# Side-chain replacements in a minibinder against UBC9

This site on the SUMO-conjugating enzyme UBC9 posed a problem of mixed chemistry. Aromatic and aliphatic side chains lay among loops rich in polar and charged groups, so a binder had to cover nonpolar surface while compensating any polar atoms it cut off from water. All structures and outcomes described here were predicted by computation, and none came from an experiment.

Target sequence: MEERKSWRKDHPHGFVAKPMNMQDGTQNILSWECVVPGKEGTIWATARVPLTMTFTDDYPSKPPVCKFNLIPSTGKPLFHPNVYPSGKICLSLLDADKGWRPSLTIKQLLLGIQALLDDPNNSDPAQEEPYRIFANDRVRYERMVKAQVALLQG

The starting design was a helical minibinder of 71 residues: RPLSPLLEQFVLDMLEEPIVFAFPILVYRALRRRGAADPERSAAYWRRRFERFKAMSPEEQDAEIARVAAE

Co-folded model of the target and the binder:
């Protein structure tokens, strides 16, 4: 009987990944609650960004569906150029036609998501307003991200 | 079909290792679909396959994932 802490010894600092609980008290291994910390040295550095990861019937041929949770205090999706209004994350590692491979680990996926936070892809607009502000007014973009980070302190 | 507590813990233990996530997910789904008349024997079988899987290259792991998915 192993302790329930083995996962934490092998994951990067600040990351959380655990199965959601079902109503009958058992765990749903196909639906995970995750937290991605903002990378140190960036404007995201103090953020703790919650997301869900869902393993559908097409997994592992297709990647799990990863969605950032709506921001609890506002009910709005994460302000980020590569996040759809649903919260779905636009990232090549999460695209069956691009960088997805069945052998990718949860650590690799969560690290890729962390990297996306502070390195938006101008070629993949998913939310119009964050994308437009990022492209045209970097000072305003950073101010809006910092305001959002204050709402994601965990 | 819910898993026995022994098999549920076995799957959770695999998921705590720093490995390719597809293998334990596929095992979980297979056990849920088929059931396991002898949970200890099923866990021993999948443990042996899991240990071999961990030693594989990424390309070999992709092939093994496809084999498990087809079972």

Each candidate carried one replacement and was compared with the template, meaning the best design up to that point.

1. E8Y replaced a glutamate in the binder's first helix that only grazed the target's Thr26 and Gln27. The candidate ranked about level with the template, which was kept. Tyr8 hydrogen-bonded to the target backbone at Gln27 and lay against Gln27 and Ile29, but binder Leu12 lost Gln27, so gain and loss may have cancelled.

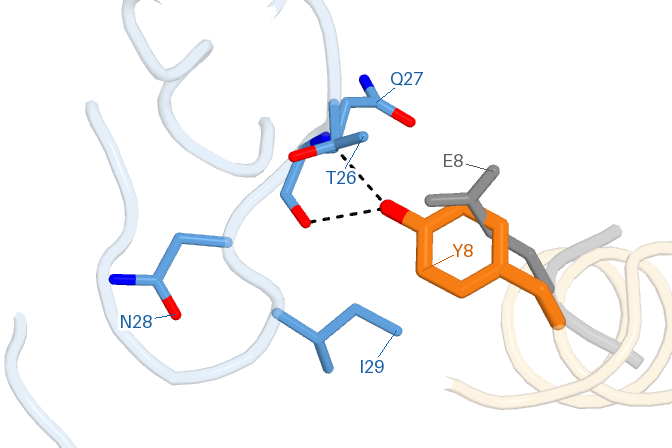
E8Y, with the old side chain in gray, the new one in orange, and target Thr26, Gln27, Asn28 and Ile29 in blue. Here and below, any dashes link polar atoms that lie close in one sampled model; only those that persist from model to model count as bonds in the text.

2. I25K changed a second-helix isoleucine that rested against the target's Ile29, Phe55 and Tyr59. Predicted binding was far weaker, and Ile25 stayed. The candidate could not be placed reliably on the target. The likely cause was the cost of putting a charged amine among hydrophobic side chains.

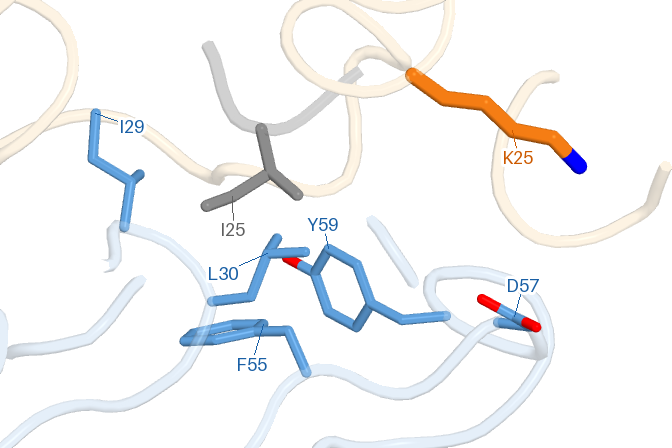
I25K laid onto the template's pose, with target Ile29, Leu30, Phe55 and Tyr59.

3. F21I altered the start of the binder's second helix, where phenylalanine contacted the target's Trp32, Phe55 and Ile106. The ranking hardly moved, and the template stood. Ile21 kept Phe55 and Ile106 but missed Trp32, while binder Arg29 lost target Leu30. Reaching Trp32 from here appeared dispensable.

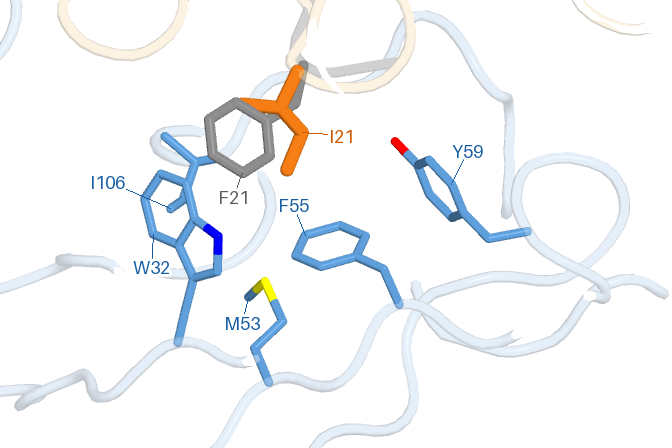
F21I among target Trp32, Phe55, Tyr59 and Ile106.

4. R29I replaced a second-helix arginine that touched target Leu30 and hydrogen-bonded to the backbone of target Tyr59. It scored alongside the template and was not retained. Ile29 of the binder still met Leu30. Binder Leu26, Ile65 and Ala69 gained contacts while Ala22 lost some, including its backbone hydrogen bond, suggesting an even trade.

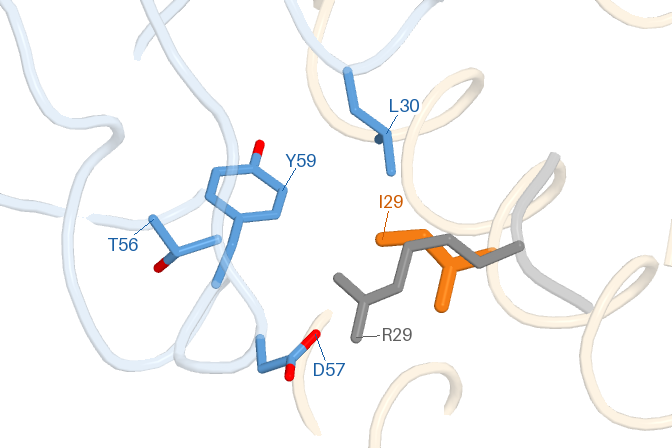
R29I beside target Leu30, Thr56, Asp57 and Tyr59.

5. F21W enlarged the binder ring that met the target's Trp32, Phe55 and Ile106. Predicted binding was essentially unchanged, so the template remained. Trp21 kept the same partners, while binder Ile25 lost target Ile29. Extra aromatic surface apparently offered no net benefit.

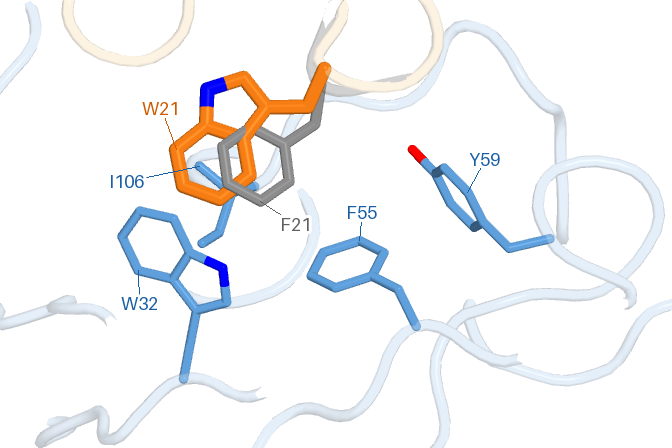
F21W with target Trp32, Phe55, Tyr59 and Ile106.

6. L26D put an acid in place of a second-helix leucine that leaned on target Pro60. The candidate ranked worse and was dropped. Its modelled placement was too uncertain to assign contacts, but a short, charged side chain was probably a poor cover for the nonpolar proline ring.

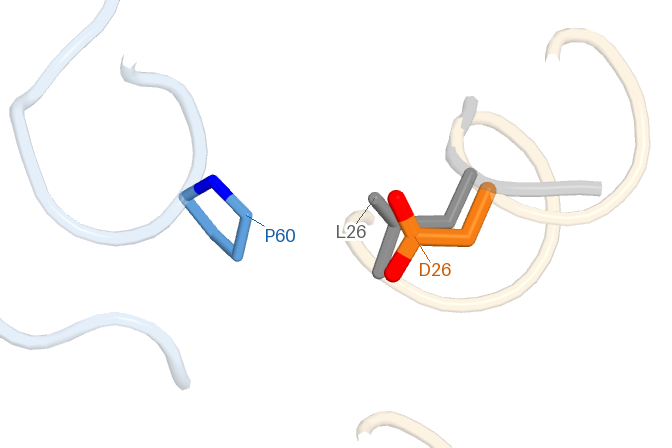
L26D next to target Pro60.

7. V20F changed a valine in the loop between the binder's first two helices, in contact with target Ser103. The result was a near tie, and Val20 stayed. Phe20 only brushed the target's Arg4 and Thr105, so the larger side chain seemed to have no pocket to fill.

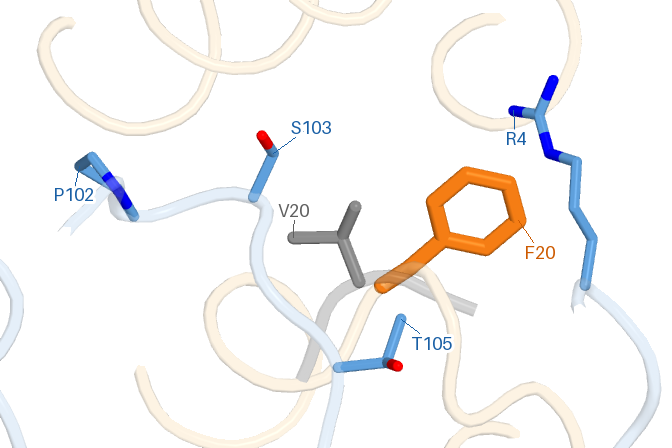
V20F near target Arg4, Pro102, Ser103 and Thr105.

8. E16I replaced a first-helix glutamate that made glancing contact with the target's Lys5, Ser6 and Trp7. The candidate was neither superior nor inferior by the score and was set aside. Ile16 lay against target Arg8, a gain perhaps offset as binder Ile25 lost target Ile29 and binder Arg29 lost target Leu30.

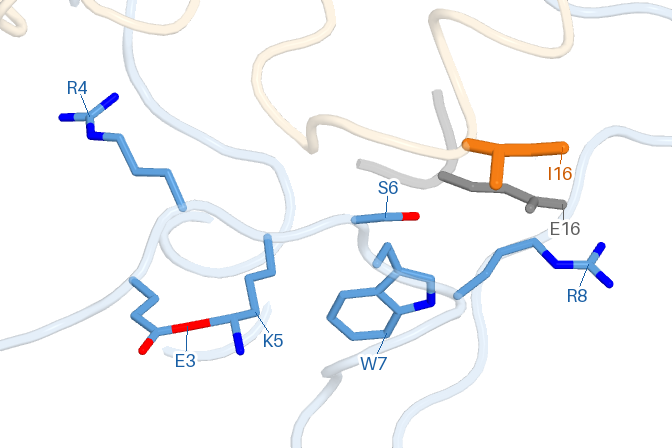
E16I alongside target Lys5, Ser6, Trp7 and Arg8.

9. V11L lengthened a first-helix side chain that touched target Ile29. Predicted binding stayed about the same, and the template was kept. Leu11 met the same residue, while contact with target Pro60 was lost by binder Ala22 and gained by Ala69. Either aliphatic side chain seemed adequate.

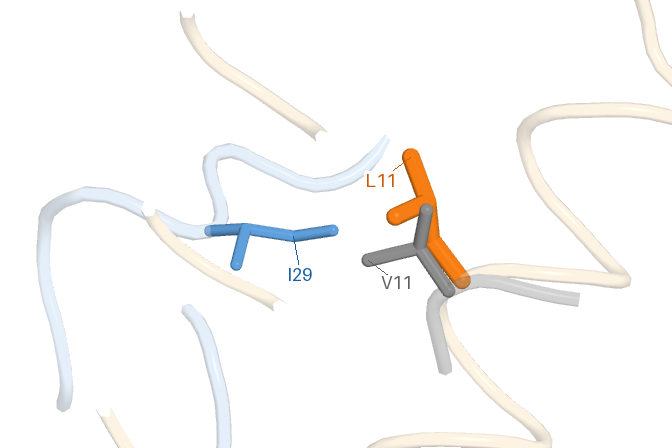
V11L beside target Ile29.

10. I65Y replaced a fourth-helix isoleucine lying against the target's Pro60 and Pro102. It ranked on a par with the template and was not carried forward. Tyr65 kept both prolines and added target Ser103. Binder Val20 gained a backbone hydrogen bond with target Ile106, but binder Leu15, Val20 and Phe21 each lost packing, which suggested a rearrangement with little net effect.

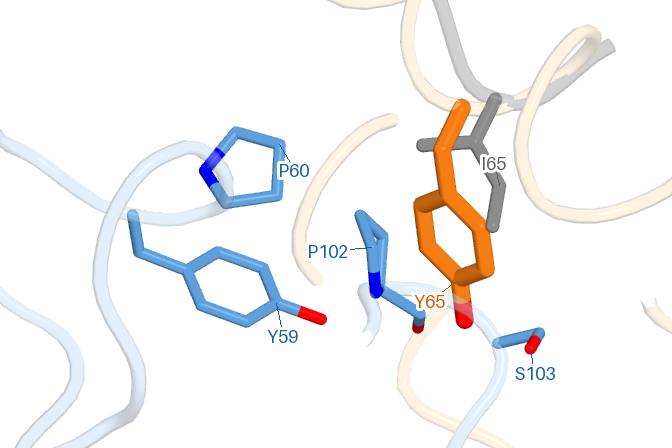
I65Y with target Tyr59, Pro60, Pro102 and Ser103.

11. I19D placed an acid in the binder's loop, where isoleucine had only skimmed target Thr105. The candidate scored far above the template and took its place. Asp19 formed a backbone-to-backbone hydrogen bond with target Ile106, although binder Val11 and Arg29 lost some packing. That bond did not involve the side chain, so it explained the result only partly. Aspartate may have favored a suitable loop shape, and its charge may have suited the start of the target helix at Ile106, since helix starts expose backbone NH groups.

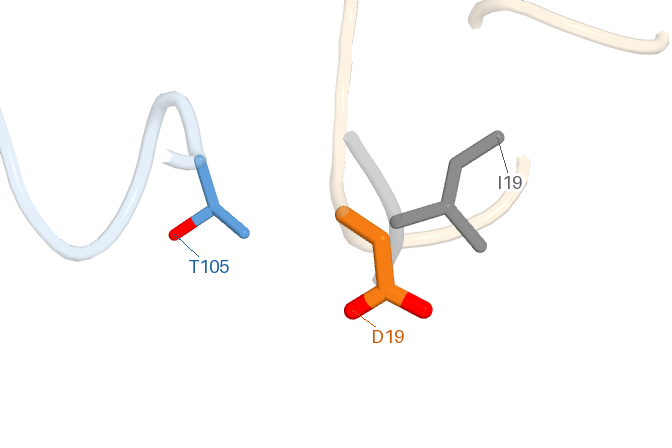
I19D next to target Thr105.

12. F21P, made on the template carrying Asp19, replaced the phenylalanine that contacted the target's Trp32, Phe55 and Ile106. Predicted binding was stronger, and this candidate became the template. Pro21 retained Phe55 and Ile106. Binder Asp19 now also nestled against Ile106 and hydrogen-bonded to the backbone of target Lys107, while binder Asp62 reached target Arg101. Isoleucine and tryptophan had made little difference here on the earlier template, so the benefit plausibly came from proline restraining the start of the helix and positioning the adjacent loop.

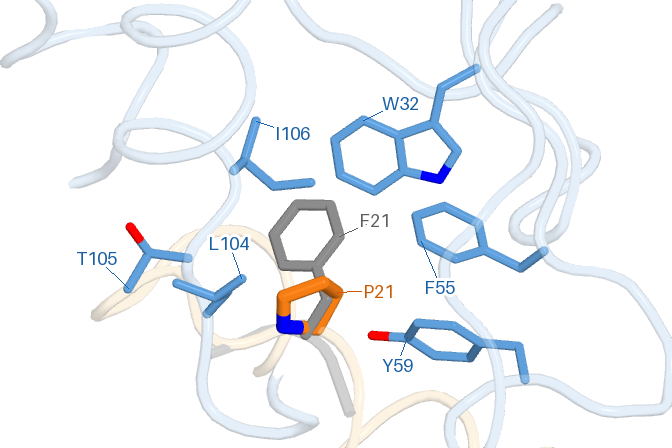
F21P among target Trp32, Phe55, Thr105 and Ile106.

13. E16K reversed the charge of binder Glu16, which in this template lay against target Arg8, formed a salt bridge with it and shared a backbone hydrogen bond with target Trp7. The replacement was predicted to destabilize the complex greatly and was rejected. Lys16 merely grazed Trp7, and binder Asp19 lost its hold on target Ile106 and Lys107, despite some new packing elsewhere. Because uncharged isoleucine had been tolerated, albeit before the salt bridge appeared, repulsion from Arg8 probably added to the cost of losing the bridge.

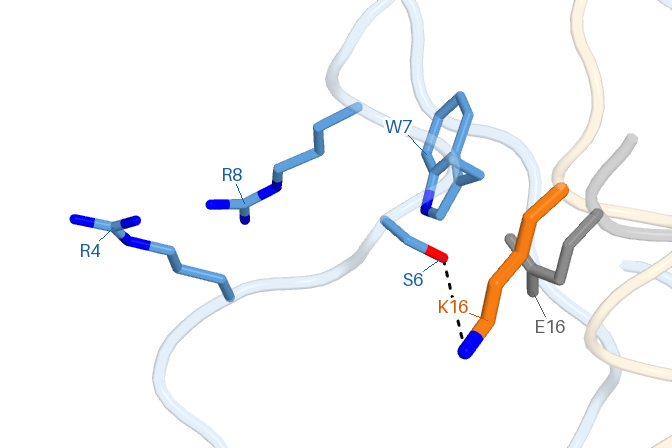
E16K near target Arg4, Ser6, Trp7 and Arg8.

14. D62T replaced a fourth-helix aspartate that formed a salt bridge with target Arg101 and hydrogen-bonded to the side chain and backbone of target Ser103. The candidate was inferior by the score, so Asp62 stayed. Thr62 touched only target Pro102, and binder Asp19 and Pro58 also lost hydrogen bonds to the target. A neutral hydroxyl apparently could not sustain the carboxylate's polar network.

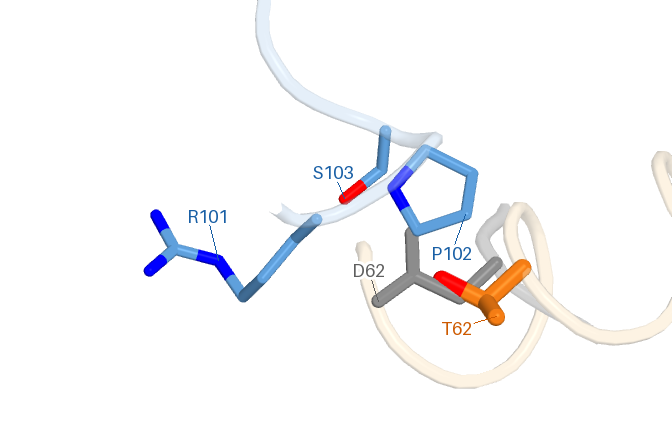
D62T with target Arg101, Pro102 and Ser103.

15. Y28W enlarged a second-helix aromatic residue that covered the target's Ile29 and Leu30. It ranked about the same, leaving the template in place. Trp28 covered the same pair, while binder Arg29 lost a hydrogen bond to the backbone of target Phe55. Either ring seemed sufficient for this patch.

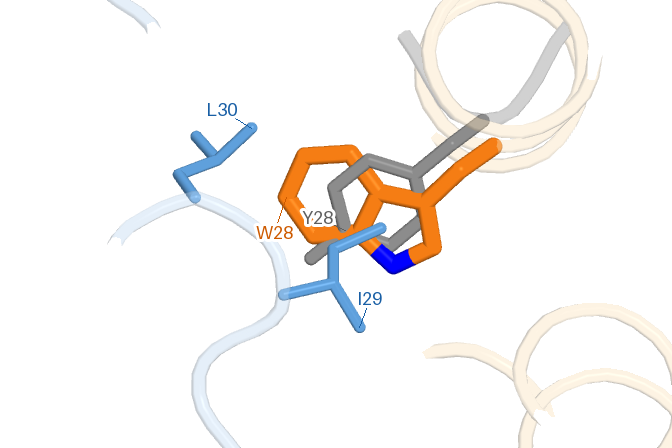
Y28W beside target Ile29 and Leu30.

16. P18N replaced a proline in the binder's loop that had no consistent contact with the target. The candidate ranked better and became the template. Asn18 itself scarcely reached target Ser6, but neighboring Asp19 gained packing and a hydrogen bond with target Thr105, and binder Arg29 met target Asp57. The effect was probably indirect, with removal of the proline ring letting the loop settle more favorably.

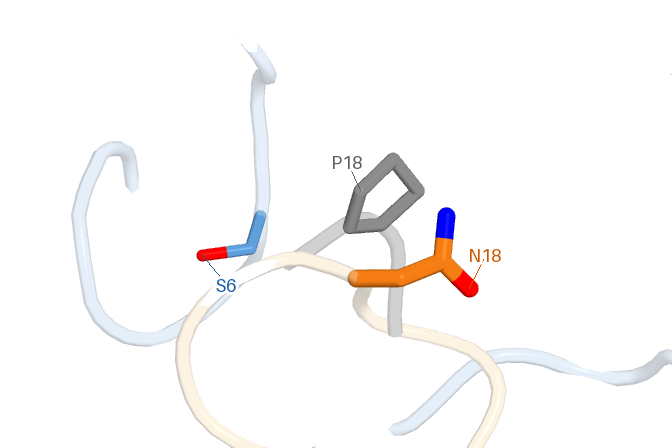
P18N near target Ser6.

The best design overall combined I19D, F21P and P18N. It ranked far better than the starting design, and its interface was predicted with confidence.

Final sequence: RPLSPLLEQFVLDMLEENDVPAFPILVYRALRRRGAADPERSAAYWRRRFERFKAMSPEEQDAEIARVAAE

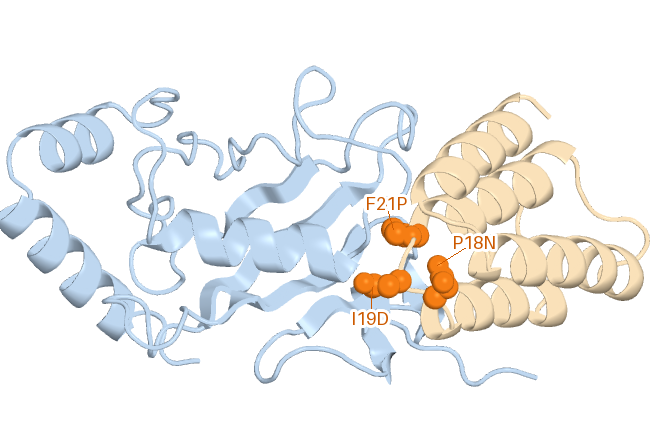
The whole final complex, with the target in pale blue, the binder in pale orange and the side chains that differ from the start as orange spheres.

Taken together, the predictions favored a nonpolar center flanked by acidic side chains. In the center, binder Leu15, Pro21, Ala22, Ile25, Leu26, Tyr28 and Ile65 covered a target surface built around Ile29, Leu30, Trp32, Phe55, Tyr59, Pro60 and Ile106. Around it, binder Glu16 paired with target Arg8, binder Asp19 engaged the target from Thr105 to Lys107, and binder Asp62 hydrogen-bonded to target Ser103. Asparagine at binder position 18 and proline at 21 were preferred, probably because they helped to position Asp19.

The predictions argued against lysine at binder position 25 or aspartate at 26, where nonpolar side chains fared better, and against lysine at 16 or threonine at 62, where acids did. Larger side chains at binder positions 8, 11, 20, 21, 28 and 65 brought no clear advantage. Predicted binding gained most from an acidic residue in a suitably shaped loop, facing the start of the target helix at Ile106.